Target, a DUF3052 domain-containing protein from Actinomycetes: MAQQRTNPAAELGIEPGHVVQELGYRDDSGQELRDGIESIIGGKLLDEEFRGVPDIILLWHQTGNGDLTTAVLFATGSLADDGRIWLLTPKAGQAGYVDPVDIDDAARTTGLTRRDSIPVGKDWTGTPLAFPGDGEQ

Starting design, an 81-residue minibinder: SEEIRRVIRRIRRIIKQLIIIIELIIKYYGKRKEEEEEGDEEEVDEIDEEIRILIKILDARAEFLEELIEELVELIAEEAQ

A model of the two together, with the target as the first chain:
Amino acid sequence: MAQQRTNPAAELGIEPGHVVQELGYRDDSGQELRDGIESIIGGKLLDEEFRGVPDIILLWHQTGNGDLTTAVLFATGSLADDGRIWLLTPKAGQAGYVDPVDIDDAARTTGLTRRDSIPVGKDWTGTPLAFPGDGEQ
Amino acid sequence: SEEIRRVIRRIRRIIKQLIIIIELIIKYYGKRKEEEEEGDEEEVDEIDEEIRILIKILDARAEFLEELIEELVELIAEEAQ
Repeated sequence: MAQQRTNPAAELGIEPGHVVQELGYRDDSGQELRDGIESIIGGKLLDEEFRGVPDIILLWHQTGNGDLTTAVLFATGSLADDGRIWLLTPKAGQAGYVDPVDIDDAARTTGLTRRDSIPVGKDWTGTPLAFPGDGEQ
Repeated sequence: SEEIRRVIRRIRRIIKQLIIIIELIIKYYGKRKEEEEEGDEEEVDEIDEEIRILIKILDARAEFLEELIEELVELIAEEAQ
């Protein structure tokens, strides 16, 4: 079985044809991941002005850039019922680091399920959030 | 009837979100009162901005709920002929 580890976007479960929206991007250090995602979906990431229904929302957040729970809550407004938010936060030891307890609190408060975080590229941690029942049926 | 069930599930989800937003606004008003009594005007201003953002989200989500209810009315009317 061949392993596909050359594009970190594949670890996020992003596939061709997915509608991927990006919210909160403010730092240039995520460009490698963004390029990888755009390569897979064959197009540009949609920004905060997109009014359709994304399958995947990339939510970039750093401590000091507003309230995390509010940012997550905002993202839930347009997400597809079976969609996923990938919360992208700086790794431990970097400026803007987000404590995992705060991520847990944000997910609980907004009514989302959280799965284990994974490293994403050099500088980021990705935490998947989804509506309850994302595996129902 | 499958489409009707889908819209009802979405309506229930939005109602839960409205309740969550309202509870957050209430929590921030409580925090605002504490910071105002302590004289921390910078924190009060930050909380006021957060409340403003939450109210905007609440308004948009309530508008979406209204649209879903209108969709449900149309689907039920279609089922009734």

The site centers on a target helix carrying Thr70, Leu73, Phe74, Thr76 and Gly77. Nearby lie helical Thr109 and Thr110 and loop residues Asp67, Asp81 and Phe131. The binder meets this surface with two helices.

All structures and effects here are computed by a predictive model, and none is measured. Each candidate adds mutations to the reference, the best binder so far, which is initially the starting design.

## Candidate 1

The binder with p.Ile20Ser, p.Glu50Asn and p.Arg61Ser should bind far less avidly than the reference. In the reference, Ile20 (first helix) rests on target Thr110. On the second helix, Glu50 hydrogen-bonds to target Thr70, while Arg61 bonds to target Thr76 and the Leu73 backbone. Shorter side chains may fall short of these partners, but the model finds no reliable pose to confirm it.

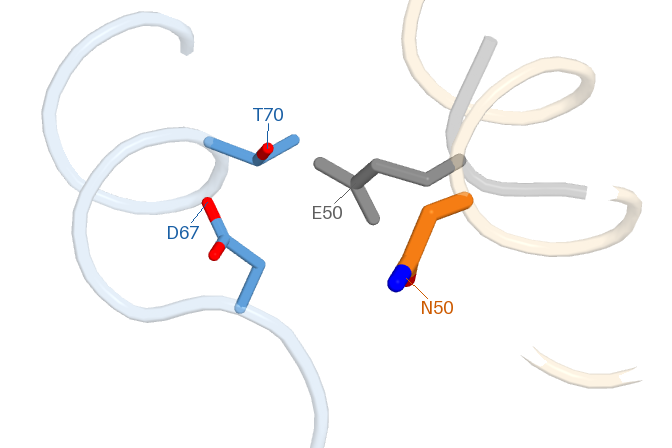
The mutation p.Glu50Asn near target Asp67 and Thr70, with the old side chain gray, the new one orange and target residues blue. Only one of the repeated predictions is pictured each time, with dashes for its possible hydrogen bonds; the text counts only contacts that most of the models share.

## Candidate 2

The model suggests that p.Arg13Tyr, p.Tyr28Asn and p.Arg61Met greatly loosen binding. On the reference's first helix, Arg13 forms a salt bridge with target Asp81, and Tyr28 hydrogen-bonds to target Asp67. Tyrosine cannot supply Arg13's charge, nor methionine Arg61's hydrogen-bond donors. With the new pose uncertain, these are only plausible causes.

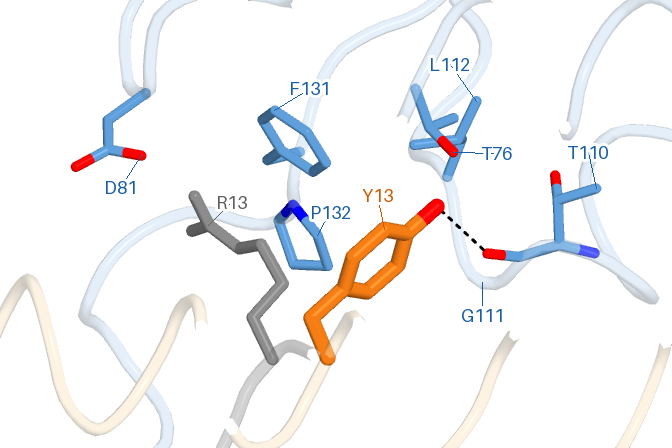
Position 13 with p.Arg13Tyr, near target Asp81, Phe131 and Pro132.

## Candidate 3

Once p.Arg6Leu, p.Ile20Val and p.Phe64Lys are made, the predicted interaction is strengthened. Val20 lies against target Thr109, where isoleucine met Thr110. Leu6 only grazes target Asp81, and position 64 has no lasting contact either way. Elsewhere, Arg10 gains a salt bridge to target Asp81, and Arg61 leaves target Gly77 but adds a bond to the Phe74 backbone. These polar contacts may explain the gain, though no single mutation can be credited. All three carry forward into the new reference.

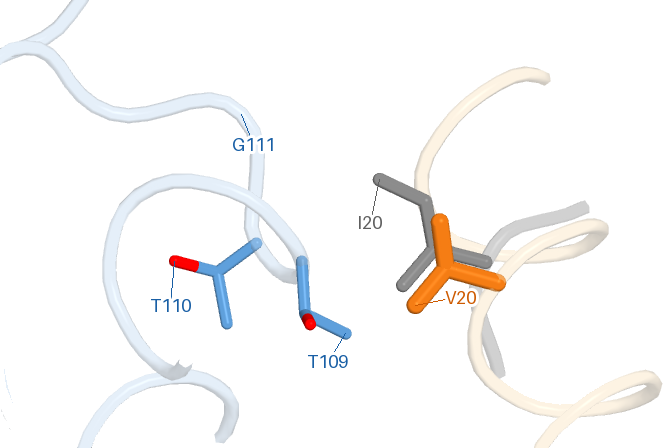
A view of p.Ile20Val beside target Thr109, Thr110 and Gly111.

## Candidate 4

With p.Arg9Ile, p.Ile47Ala and p.Arg61Ala, the binder should hold the target less avidly than the reference. Positions 9 and 47 make no stable contact before or after. Ala61, however, gives up hydrogen bonds to target Thr76 and the backbones of Leu73 and Phe74. Arginine can donate to several oxygens at once and a methyl group to none, so this is the likeliest cause.

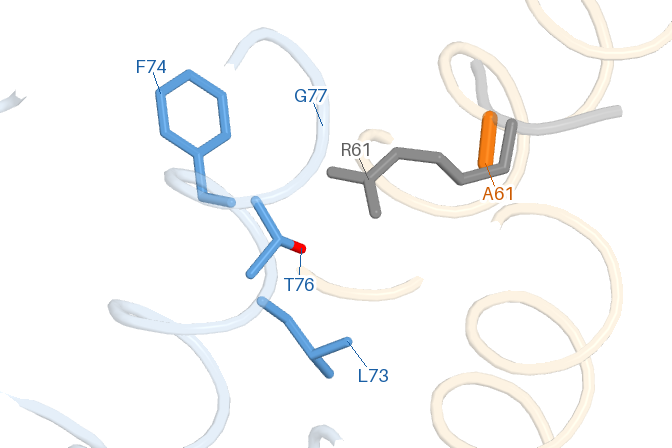
The p.Arg61Ala site, facing target Leu73, Phe74, Thr76 and Gly77.

## Candidate 5

The modeled complex suggests that p.Arg9Met, p.Ile21Thr and p.Arg61Ser loosen binding. Met9 gains contact with target Asp81, but Thr21 only brushes target Leu73, against which isoleucine packed. Ser61 loses all of arginine's bonds. Its hydroxyl can donate a hydrogen bond but presumably sits too far away, so reach seems to matter alongside polarity.

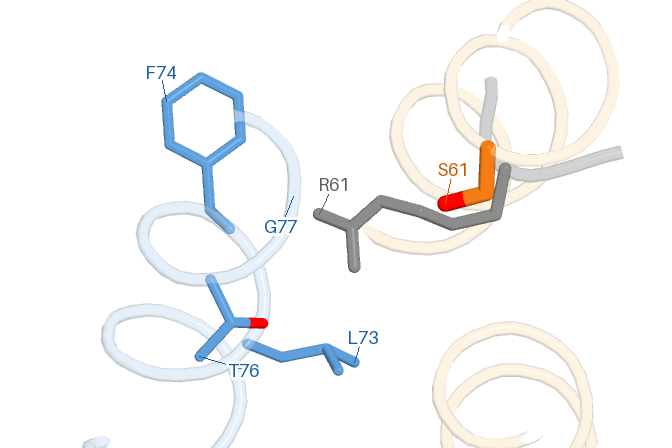
Target Leu73, Phe74, Thr76 and Gly77 around p.Arg61Ser.

## Candidate 6

Making p.Arg10Leu, p.Ile21Gln, p.Arg61Asn and p.Lys64Arg severely undermines the predicted interaction. No trustworthy pose emerges. Leu10 cannot maintain the salt bridge to target Asp81, Gln21 puts an amide where isoleucine met target Leu73, and Asn61 is much shorter than arginine. Arg64 evidently does not make up for these changes.

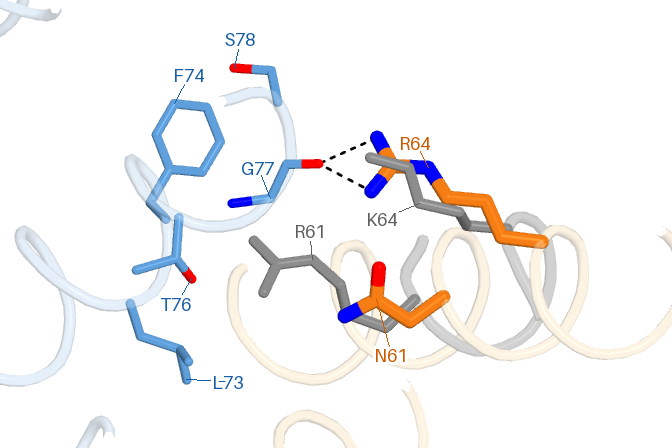
The mutations p.Arg61Asn and p.Lys64Arg alongside target Leu73, Phe74, Thr76 and Ser78.

## Candidate 7

The binder carrying p.Arg9Gln, p.Arg10Lys, p.Arg13Trp and p.Leu54Glu should bind much less avidly. Both arginines that pair with target Asp81 are replaced, and only Lys10 keeps a positive charge. On the second helix, Glu54 brings an acid to the spot where leucine met target Thr70, not far from Asp67. Either change could hurt, but the pose is too uncertain to say.

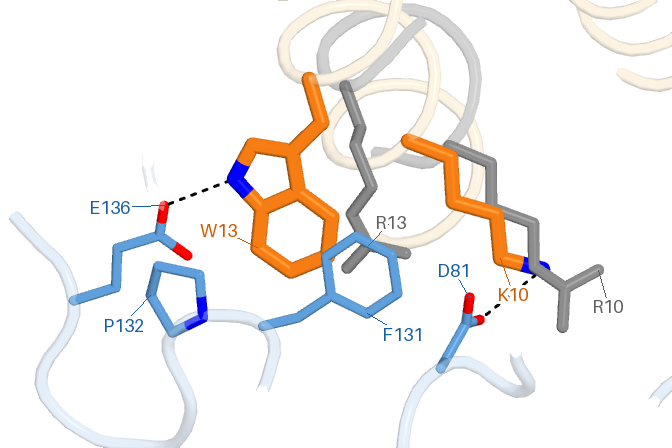
A close-up of p.Arg13Trp and p.Arg10Lys with target Asp81, Phe131, Pro132 and Glu136.

## Candidate 8

The model suggests that p.Arg13Leu, p.Tyr28Lys and p.Lys64Ser loosen binding considerably. Leu13 still lies on target Phe131 but loses the Asp81 salt bridge. Lys28 makes no lasting contact with target Asp67 despite its opposite charge, and Glu50 loses its hydrogen bond to target Thr70. Position 64 stays uninvolved. Losing polar contacts at both ends of the site probably explains the drop.

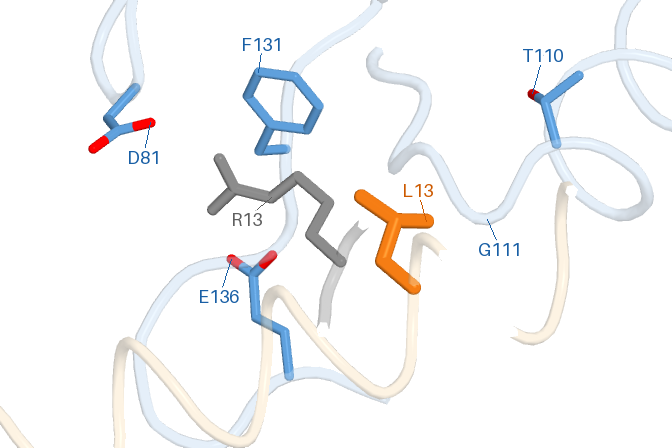
Position 13 with p.Arg13Leu, among target Asp81, Thr110 and Phe131.

## Candidate 9

Once p.Arg12Ser, p.Gln17Asn and p.Arg61Ala are made, the modeled interaction is badly undermined. Position 12 has no stable partner. Asn17 packs against target Leu73 and hydrogen-bonds to Thr76, more than glutamine's glancing contacts achieved. Yet Arg61's bonds vanish, the binder shifts, and Glu50 stops packing against target Thr70. The local gain apparently cannot offset the wider loss.

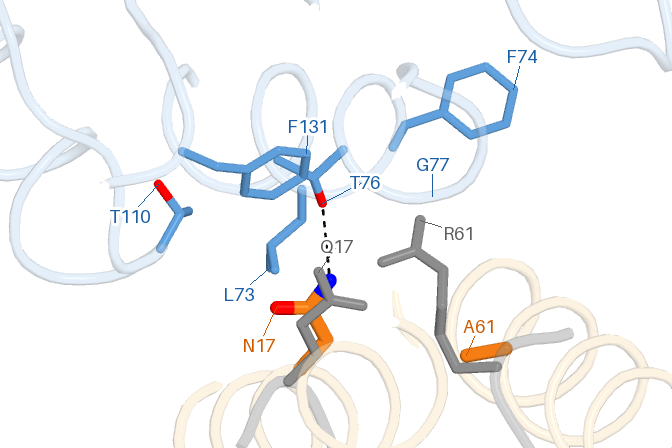
The pair p.Gln17Asn and p.Arg61Ala near target Leu73, Phe74, Thr76 and Phe131.

## Candidate 10

With p.Arg9His, p.Leu24Thr and p.Leu54Phe, the binder should be far less avid than the reference. There, Leu24 skims target Thr69 and Leu73, and Leu54 sits on target Thr70. Threonine offers less nonpolar surface, and phenylalanine may be too bulky, but without a dependable pose the cause remains unknown.

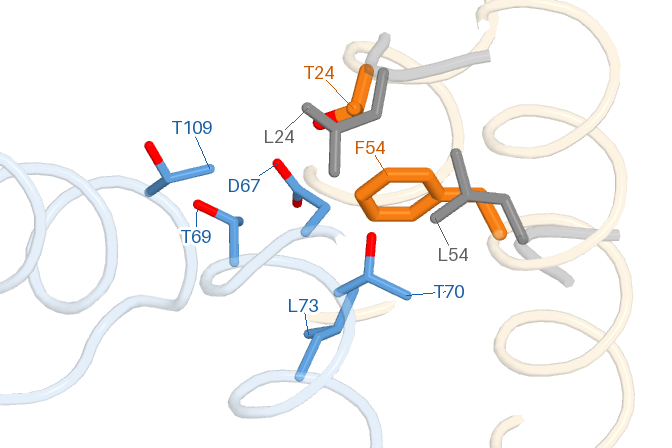
Target Thr69, Thr70 and Leu73 with p.Leu54Phe and p.Leu24Thr.

## Candidate 11

The modeled complex suggests that p.Gln17Arg, p.Ile19Lys and p.Arg61Ala loosen binding. Arg17 packs against target Leu73 and bonds to its backbone and to Thr76, taking over two partners that Ala61 abandons. Lys19 finds no lasting contact. An arginine reaching in from the first helix thus seems an incomplete substitute for Arg61.

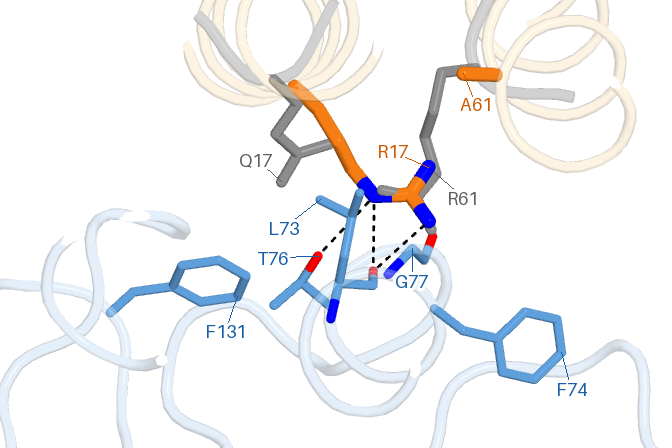
The mutations p.Gln17Arg and p.Arg61Ala beside target Leu73, Phe74 and Thr76.

## Candidate 12

Introducing p.Ile21Ser, p.Ile47Ala and p.Ala80Asn strengthens the predicted interaction. Ser21 hardly reaches target Leu73, but Gln17 and Val20 now pack there, and Tyr28 settles against target Asp67. Positions 47 and 80 have no stable contacts. A smaller residue 21 may let its neighbors approach, although Thr21 brought similar Leu73 contacts in candidate 5, which fared worse, perhaps through losing Arg61. The contacts leave the gain only partly explained. This candidate becomes the reference, with all three mutations.

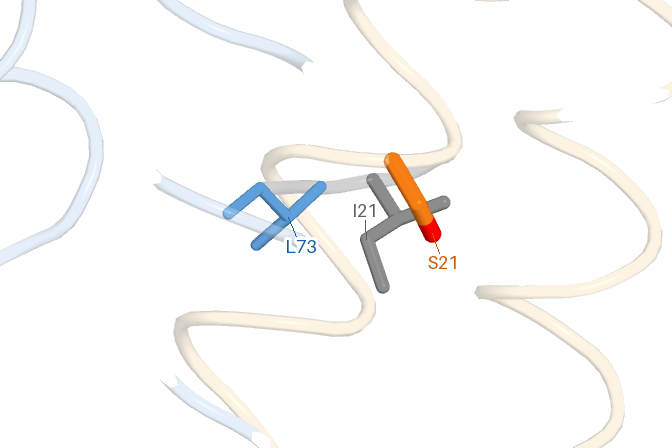
A view of p.Ile21Ser next to target Leu73.

## Candidate 13

The binder with p.Gln17Thr, p.Tyr28Asn, p.Glu50Tyr and p.Arg61Phe should bind far less avidly than this reference. Thr17 touches target Leu73 and Gly77, Tyr50 lies on Asp67 and Thr70, and Phe61 lies on Phe74 and Gly77. However, the hydrogen bonds from positions 28, 50 and 61 all disappear, and Arg9 replaces Arg10 in pairing with target Asp81. Packing appears a poor exchange for those bonds.

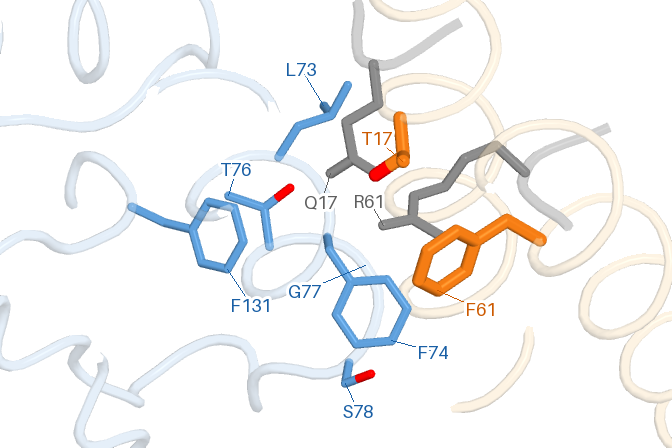
The pair p.Arg61Phe and p.Gln17Thr against target Leu73, Phe74 and Gly77.

## Candidate 14

The model suggests that p.Lys16His, p.Gln17Arg and p.Lys56Tyr greatly loosen binding. His16 bonds to the target Thr109 backbone, which lysine only approached. Arg17 keeps contact with target Leu73 and adds a bond to Thr76, while Tyr56 newly meets target Phe74. These contacts look favorable and do not explain the result.

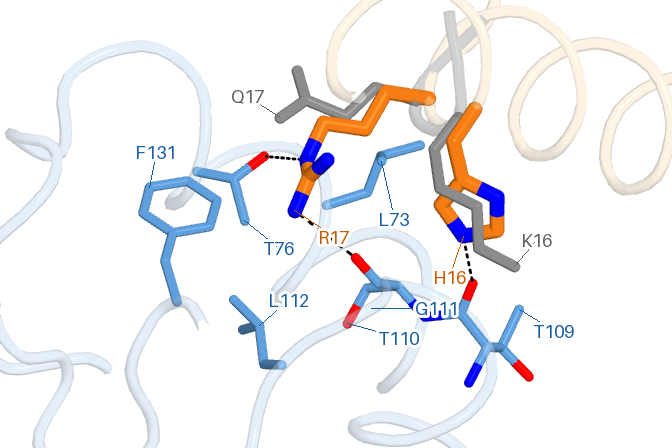
A close-up of p.Gln17Arg and p.Lys16His with target Leu73, Thr76, Thr109 and Thr110.

## Candidate 15

Once p.Leu6Tyr, p.Arg9Tyr, p.Glu50Lys and p.Leu54Ser are made, the predicted interaction is sharply undermined. Lys50 turns a like-charge encounter with target Asp67 into a salt bridge, but loses the hydrogen bond to Thr70. Ser54 leaves target Thr70, Tyr6 has no stable partner, and Tyr9 forfeits a salt bridge that Arg9 makes with target Asp134 in the current reference. The binder shifts, taking Gln17 and Val20 off target Leu73. Fixing one charge mismatch seems insufficient when so much else is disturbed.

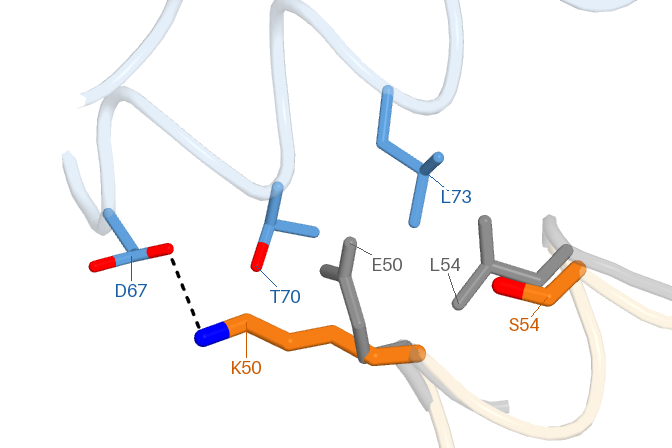
The mutations p.Glu50Lys and p.Leu54Ser near target Asp67, Thr70 and Leu73, with the old binder laid onto the new pose.

## Candidate 16

With p.Lys16His, p.Tyr28Phe, p.Leu54Asn and p.Lys56Tyr, the binder should bind more avidly than the reference. His16 bonds to the target Thr109 backbone, and Tyr56 packs against target Phe74. Phe28 loses the hydrogen bond to target Asp67 but keeps its ring there. Asn54 trades packing for a hydrogen bond to target Thr70, while Ile53 takes up the packing and Arg61 gains a bond to target Thr76.

His16 and Tyr56 also appear in candidate 14, which casts suspicion on Arg17 there, although Phe28 and Asn54 could instead be compensating here. All four mutations are kept.

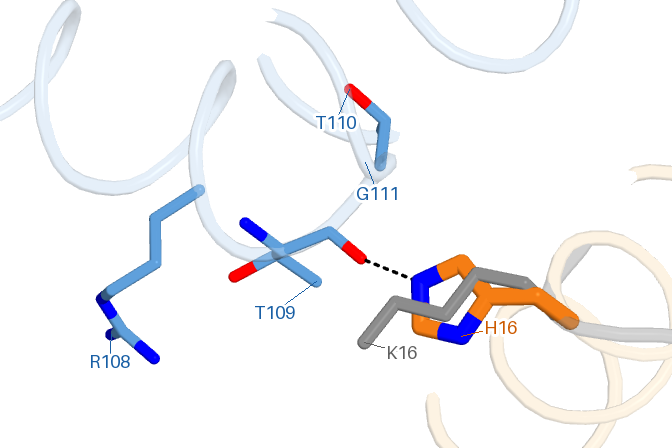
Position 16 with p.Lys16His, beside target Arg108, Thr109, Thr110 and Gly111.

## What the target wants

Candidate 16 is the best overall, combining its mutations with those of candidates 3 and 12. Its modeled interface is confident, and it is predicted to bind far better than the starting design.

Final design: SEEIRLVIRRIRRIIHQLIVSIELIIKFYGKRKEEEEEGDEEEVDEADEEIRINIYILDARAEKLEELIEELVELIAEENQ

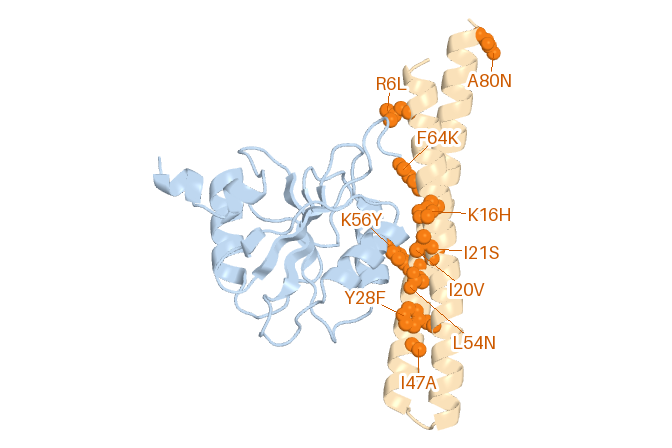
The whole final complex, with the target pale blue, the binder pale orange and side chains that differ from the start as orange spheres.

Because mutations always come in groups, individual preferences are inferences. The predictions most consistently favor Arg61, long enough to donate hydrogen bonds to target Thr76 and the Leu73 and Phe74 backbones. They also favor positive charge facing the acidic loops: Arg10 and Arg13 for target Asp81, Arg9 for Asp134 and Lys27 for Asp67.

Around target Leu73, the favored binder has Gln17, a compact nonpolar Val20 and a small Ser21. Its Tyr56 and Ile57 cover target Phe74, and His16 reaches the Thr109 backbone. Target Thr70 appears to suit hydrogen-bonding partners, Glu50 and Asn54, while position 28 seems to need an aromatic ring more than a hydroxyl.

The predictions argue against replacing Arg13 or Arg61, putting arginine at 17, placing glutamate, phenylalanine or serine at 54, or removing Glu50 merely because it sits near another acid.